User: The target is a VOC domain-containing protein from Actinomycetota: MLVGLGHVDLVCRDLERSLAFYASVLGPLGLQPPVLFEGERGEQIHYLRFPTAGSGSLGLRQAQEKQAFELYAPGLHHLAFRVESEADVEAAHAAAVDAGAEVLHAPRRWPEYHPTYFATFFLDPDGFRVEVASRGDARLV

The starting binder is a nanobody: QVQLVESGGALVQPGGSLRLSCAASGFTIKYKVLRWYRQAPGKEREWVAGMIAAIDETSYEDSVKGRFTISRDDARNTVYLQMNSLKPEDTAVYYCNVLAYNDYWGQGTQVTVSS

Predicted complex (target, then binder):
């Protein structure tokens, strides 16, 4: 039985910068401290687990190539982190602003997705599009 | 107005101690990467100490290891460098740096170690 997405690993131009960014934005919302792993090329990998046991993790790896991220090239368009409340969405946005991130959409409702869908969108330090979203009913599924 | 302001630089005798402070305004230092650099006359700026605050991991340049300690006070939004057993070769302008999305620098504080 499929249980969910196990992890997503992001390749970062500056690992320390990205670690500080995700810890600042998601740490107050329960993203766990990183656990260090070694990758197949001997690189350090920081896995930051989500607060619910077995719910997955975010991986951060140092880029070994100089290629810049391109948003609409084949690949990743964005990541959405689900949070429990609109207050959590507001807190993520405030933390992203405090970190100096480019905000694409301030927190608002997105009724085209769901009547109580509430989300903010911003860029991470590499230009990855990040969404933090809640539904009014945390048990909608 | 994002700003970092260093203070605590002074003239001190060899073997003495100083505590440098770096007060941040316009953003918070919590979870950020905190660093100290120094620049001696006629030399390039060099890294001295760092902290990845998200994991409380510290690191030091070899010549200061065991003598210097980086720390922070999140409530005062301030980064510190405790410098003990100071040597003439520690004479430099010391710069605070804070990193998350943006990279912020202070204007520096002068430390002089002389008899």
């Amino acid at each position: 039985m499929l249980v969910g997405l196990g992890h997503v690993d992001l390749v970062c131009r500056d690992l320390e910068r990205s670690l500080a960014f995700y810890a600042s934005v998601l740490g107050p919302l329960g993203l766990q401290p990183p656990v260090l792993f070694e990758g197949e090329r001997g690189e350090q990998i920081h896995y930051l687990r989500f607060p619910t046991a077995g719910s997955g993790s975010l991986g951060l790896r140092q880029a070994q190539e100089k290629q810049a991220f391109e948003l609409y090239a084949p690949g990743l368009h964005h990541l959405a982190f689900r949070v429990e409340s609109e207050a959590d969405v507001e807190a993520a946005h405030a933390a992203a602003v405090d970190a100096g991130a480019e905000v694409l959409h301030a927190p608002r409702r997105w009724p085209e997705y769901h009547p109580t869908y509430f989300a903010t969108f911003f860029l991470d330090p590499d230009g990855f599009r990040v969404e933090v979203a809640s539904r009014g009913d945390a048990r909608l599924v | 107005q994002v700003q970092l302001v260093e203070s605590g630089g002074a003239l001190v005798q060899p073997g003495g101690s100083l505590r440098l402070s770096c007060a941040a305004s316009g953003f918070t230092i919590k979870y950020k990467v905190l660093r100290w650099y120094r620049q001696a006359p006629g030399k390039e700026r060099e890294w001295v100490a760092g902290m990845i605050a998200a994991i409380d991991e510290t690191s030091y340049e070899d010549s200061v290891k065991g003598r210097f300690t980086i720390s922070r006070d999140d409530a005062r939004n301030t980064v510190y460098l405790q410098m003990n057993s100071l040597k003439p070769e520690d004479t430099a302008v010391y710069y605070c740096n804070v990193l998350a999305y943006n990279d912020y620098w202070g204007q520096g504080t002068q430390v002089t170690v002389s008899s």

Where do they meet?

Reply: The site spans the target's helical residues from Glu16 to Ser24, a helix end and loop from Asp98 to Ala101, and nearby Pro34, Asp124 and Pro125. In the binder's CDR1, Lys32 and Arg35 form salt bridges with target Asp98 and Glu16, respectively. CDR2 rests against Glu16 and Pro34, while CDR3 lies between Arg17 and the loop at Gly100. Numbering runs sequentially along each chain, without an antibody scheme. All structures and outcomes here are computed predictions, and real binding may differ.

User: What does the swap V33N do as a first step?

Reply: It comes out far behind in the prediction. Binder Val33, in CDR1, leans on target Glu16, and with asparagine the nanobody has no reliable placement. A polar amide may be a poor partner for the carbon stretch of the glutamate side chain. The starting design remains the parent sequence, the best so far and the base for the next swap.

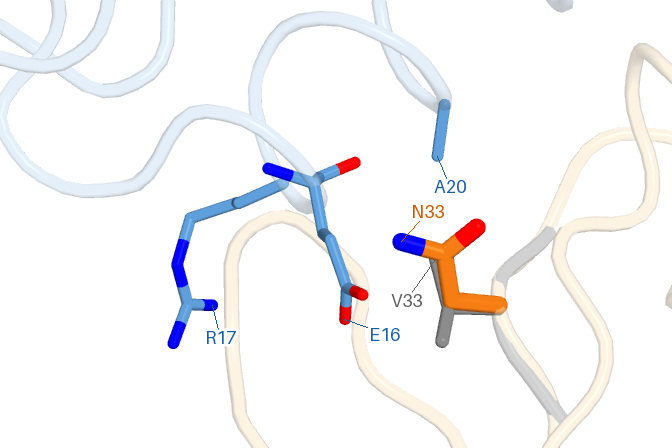
V33N is overlaid on the parent's pose near target Glu16, Arg17 and Ala20, with the old side chain gray, the new one orange and target residues blue. The close-ups each come from a single predicted structure, whose polar contacts are dashed; a bond that most other predictions lack is treated as absent in the text.

User: What about Y31L with N102K?

Reply: This pair comes out ahead and enters the parent sequence. In CDR1, Leu31 keeps the tyrosine's contacts with target Ala23 and Ser24 but gives up Pro28. In CDR3, Asn102 only grazes the target, whereas Lys102 makes a backbone-to-backbone hydrogen bond with target Ala99 and rests on Gly100. Binder Ala100 also gains contact with target Ala20. A better-seated CDR3 could explain the gain, but neither swap can be credited alone.

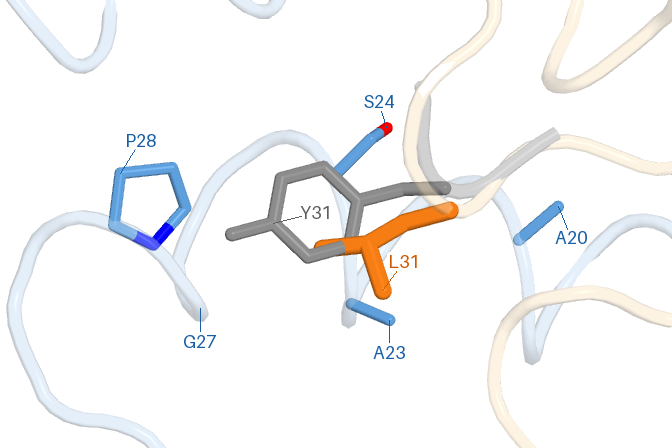
Y31L is shown beside target Ala20, Ala23, Ser24 and Pro28.

User: How do T28K and D103Q fare together?

Reply: They fall far behind, leaving no dependable bound arrangement. In the parent sequence, binder Thr28 hydrogen-bonds to target Asp98 through both backbone and side chain, and binder Asp103 forms a salt bridge with target Arg17. Lysine removes the hydroxyl from CDR1, and glutamine removes the negative charge from CDR3. Either loss could be responsible.

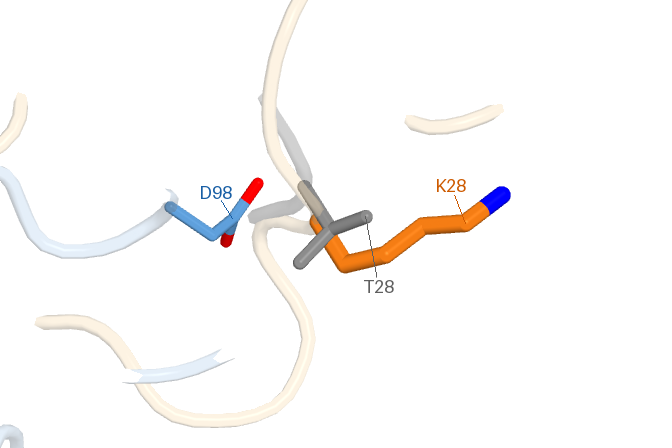
T28K is overlaid on the parent's pose beside target Asp98.

User: And V33N, now that Leu31 and Lys102 are present?

Reply: The prediction again puts it far behind. The binder's valine contacts target Glu16 here too, and the asparagine variant cannot be placed with confidence, so Val33 stays.

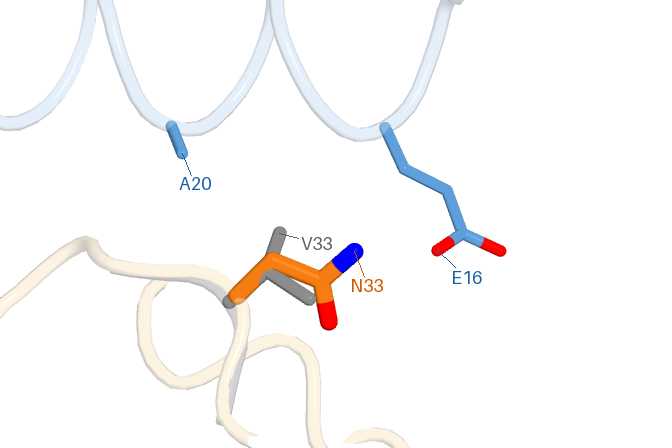
V33N is superimposed on the parent's pose near target Glu16 and Ala20.

User: What happens with Y101I?

Reply: It lands far behind the parent sequence. Binder Tyr101, in CDR3, nestles among target Phe21, Ala99, Gly100, Ala101, Asp124 and Pro125, while its backbone hydrogen-bonds to Arg17 and Ala99. With isoleucine, no convincing complex emerges. A shorter, branched side chain probably cannot cover the surface that the flat ring spans.

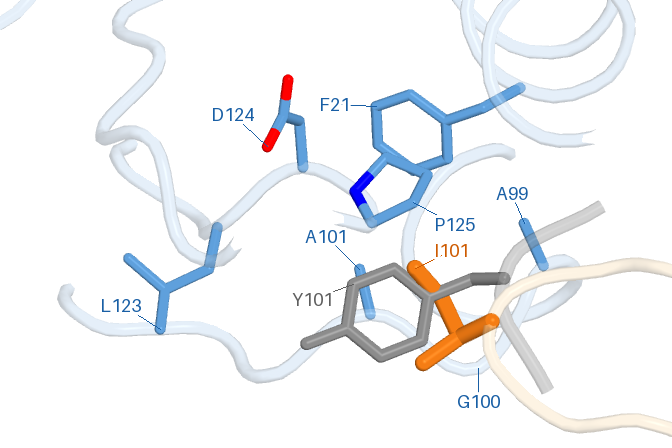
Y101I is shown among target Phe21, Ala99, Gly100, Asp124 and Pro125.

User: What does Y104R do?

Reply: This swap comes out ahead in the prediction and is carried forward. Binder Tyr104, at the end of CDR3, only brushes target Asp98, Ala99 and Gly100. Arginine hydrogen-bonds to the backbone of Asp98, and binder Lys32 picks up contact with target Ser24. Backbone carbonyls at the end of a helix often lack partners, which may suit a long, positively charged donor.

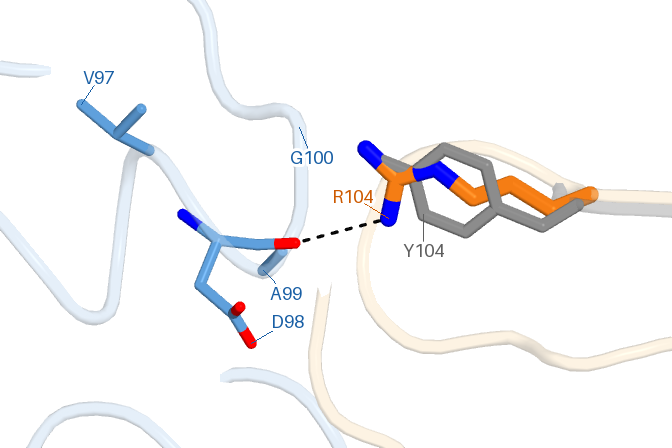
Y104R is shown next to target Val97, Asp98, Ala99 and Gly100.

User: How about Y101E with K102R?

Reply: That step ends far behind and is dropped. The binder has no settled position, so neither the broad packing of its Tyr101 nor the backbone bond from its Lys102 to target Ala99 has a clear counterpart. Glutamate removes the ring and would bring negative charge near target Asp124. That is a plausible cause, though the arginine may contribute.

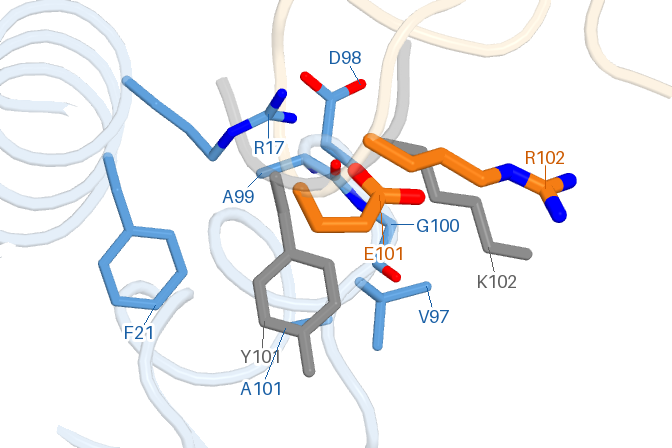
Y101E and K102R are overlaid on the parent's pose near target Arg17, Phe21 and Val97 through Ala101.

User: And R104L?

Reply: Leucine comes out far behind. It cannot donate the side-chain hydrogen bond that binder Arg104 makes to the backbone of target Asp98, and the docking becomes uncertain. Since arginine also outdoes tyrosine here, the position seems to favor a charged, flexible donor over hydrophobic bulk.

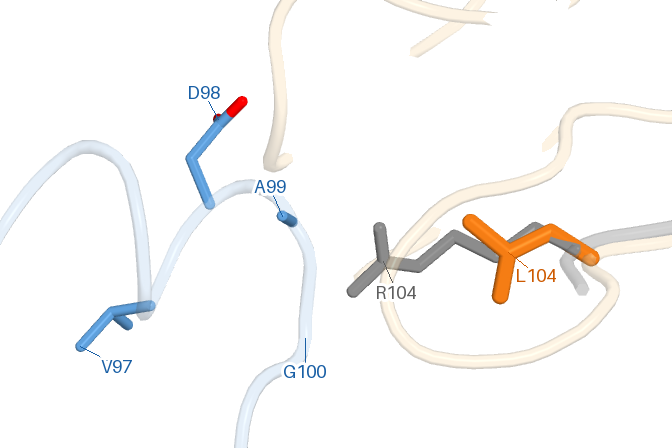
R104L is superimposed on the parent's pose beside target Val97 through Gly100.

User: Where does Y101L land?

Reply: Far behind the parent sequence. The binder tyrosine's contacts, from target Phe21 across to Pro125, give way to a complex too uncertain to interpret. Leucine branches differently from isoleucine and also falls short, suggesting that hydrophobicity alone cannot replace the ring.

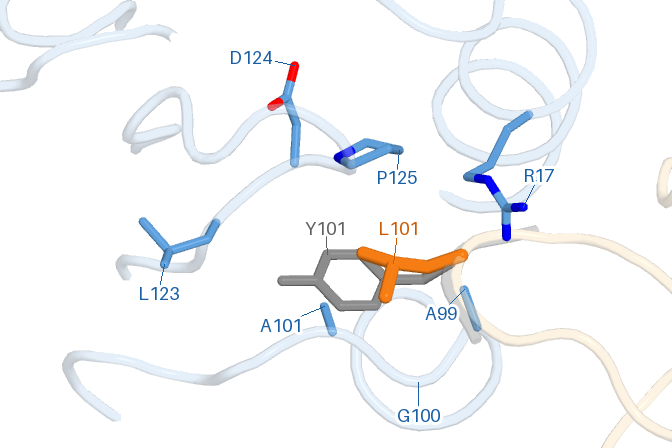
Y101L is shown with target Arg17, Ala99, Gly100, Asp124 and Pro125.

User: What about I52T?

Reply: It trails far behind in the prediction, so Ile52 stays. This CDR2 isoleucine lies against target Glu16. Threonine hydrogen-bonds to that glutamate instead, and binder Lys32 loses touch with target Ser24. An exposed hydrogen bond competes with water and may be worth less than the packing it replaces, though these contacts hardly explain so large a drop.

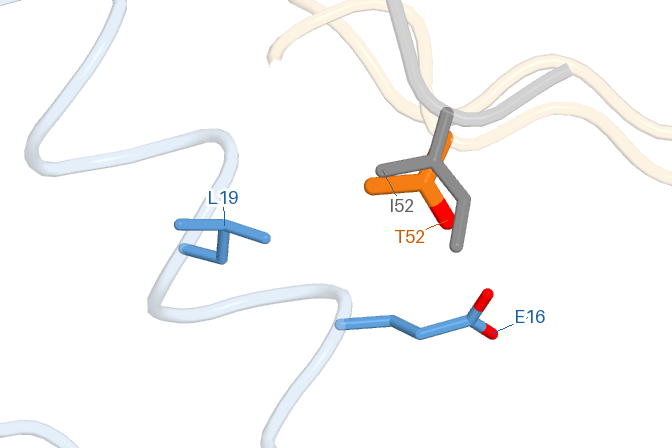
I52T is shown beside target Glu16 and Leu19.

User: What does D103Y do?

Reply: The variant finishes far behind. Tyrosine cannot reproduce the salt bridge from binder Asp103 to target Arg17, and no trustworthy pose appears. Lost charge would also fit the earlier step containing D103Q, although the ring's bulk may matter here too.

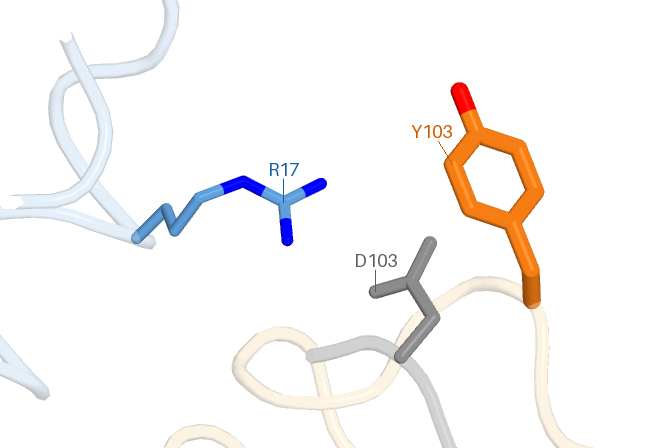
D103Y is overlaid on the parent's pose next to target Arg17.

User: And I55S together with Y101V?

Reply: Together they come out far behind. In CDR2, Ile55 rests on target Pro34, whereas serine finds no lasting contact. Binder Val101 still meets target Phe21, Gly100, Ala101 and Pro125 and keeps the backbone bond with Ala99, but it no longer reaches Asp124. The backbone bond to target Arg17 shifts to binder Ala100, which loses target Ala20.

Binder Val33 and Ile52 also leave target Glu16, while binder Leu99 gains contact with it and binder Leu31 reaches target Pro28. The nanobody seems to shift into a poorer fit, and either swap could drive that.

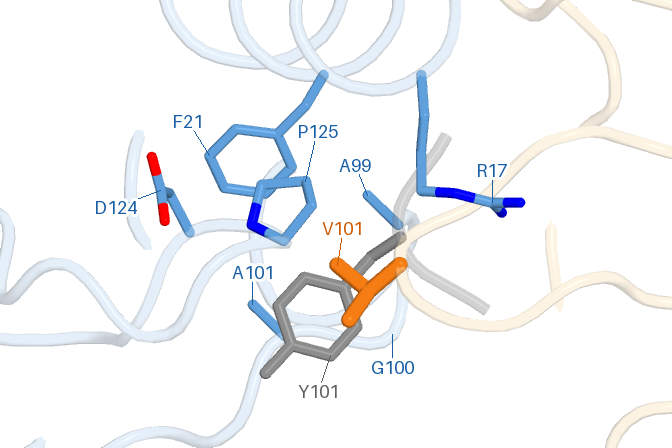
Y101V is shown among target Arg17, Phe21, Ala99, Asp124 and Pro125.

User: How does L99V fare?

Reply: Valine comes out ahead and joins the parent sequence. Like leucine, it sits in CDR3 against target Arg17. Binder Tyr101 loses its backbone bond with target Ala99, and binder Arg35 comes close to the similarly charged target Arg17. Neither change looks helpful, so the contacts do not explain the gain. The smaller side chain may simply suit the loop's shape.

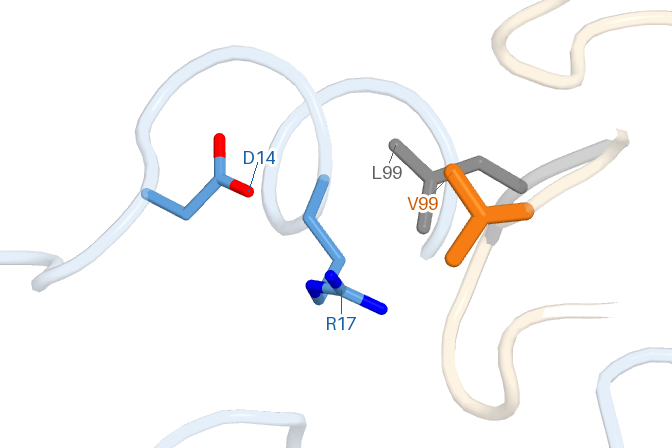
L99V is shown near target Asp14 and Arg17.

User: What about T28R with K30F?

Reply: The pair comes out about level in the prediction, and the parent sequence is unchanged. Binder Arg28 keeps the backbone hydrogen bond to target Asp98 and lies against that residue in place of threonine's side-chain bond. Binder position 30, also in CDR1, only skims target Ser24 as either lysine or phenylalanine. The threonine hydroxyl therefore seems dispensable, at least in this pairing.

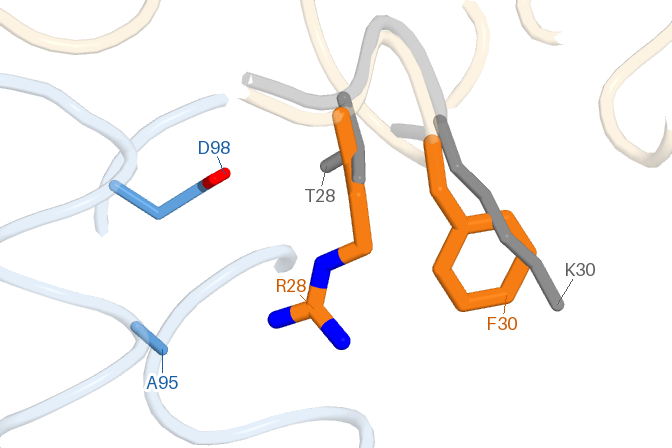
T28R and K30F are shown with target Ala95 and Asp98.

User: And V33N on this parent sequence?

Reply: Once more it falls far behind. Binder Val33 still sits against target Glu16, and asparagine again leaves the placement unresolved. The preference for valine holds in every background tried.

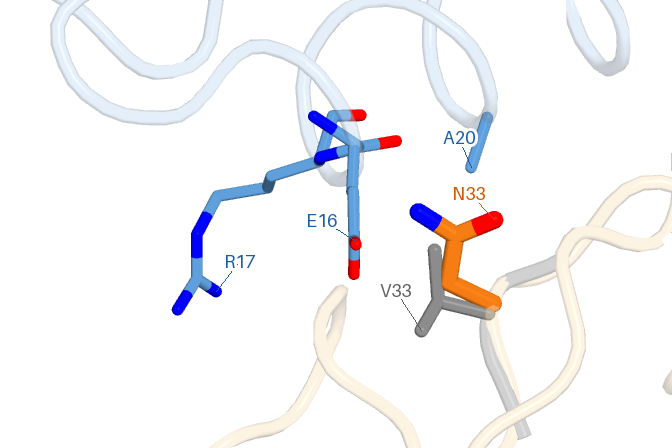
V33N is overlaid on the parent's pose beside target Glu16, Arg17 and Ala20.

User: Which design is best overall?

Reply: The one carrying Y31L, L99V, N102K and Y104R, which comes out far ahead of the start and has a confidently predicted interface: QVQLVESGGALVQPGGSLRLSCAASGFTIKLKVLRWYRQAPGKEREWVAGMIAAIDETSYEDSVKGRFTISRDDARNTVYLQMNSLKPEDTAVYYCNVVAYKDRWGQGTQVTVSS

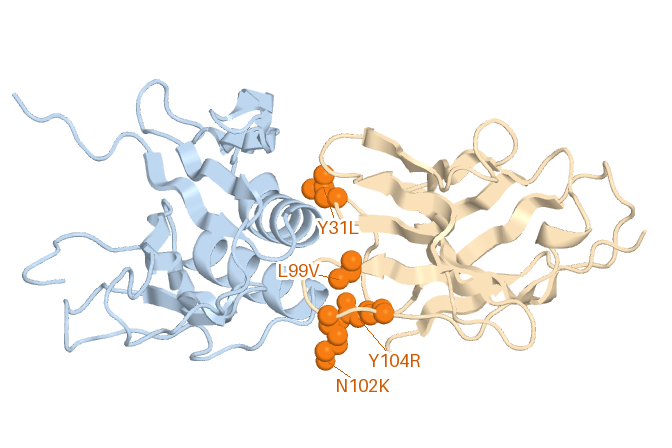
The final complex shows the target in pale blue and the binder in pale orange, with side chains changed from the start as orange spheres.

User: What does this target want from a binder?

Reply: The predictions favor a CDR3 built around Tyr101, its ring covering target Phe21, the Gly100 loop and Leu123 through Pro125. Alongside it, they favor a compact Val99 and an acidic Asp103 against target Arg17, and Arg104 donating a hydrogen bond to the backbone of target Asp98. Binder Leu31 and Lys102 are favored as a pair.

In CDR1 and CDR2, they prefer nonpolar Val33 and Ile52 against target Glu16. The best design also keeps Ile55 on target Pro34 and the salt bridges from binder Lys32 and Arg35, though no step isolates their value. Binder positions 28 and 30 appear more tolerant.

For predicted binding, the changes to avoid are aliphatic replacements for Tyr101, polar swaps like V33N and I52T, loss of the acid at 103, and a hydrophobic side chain at 104.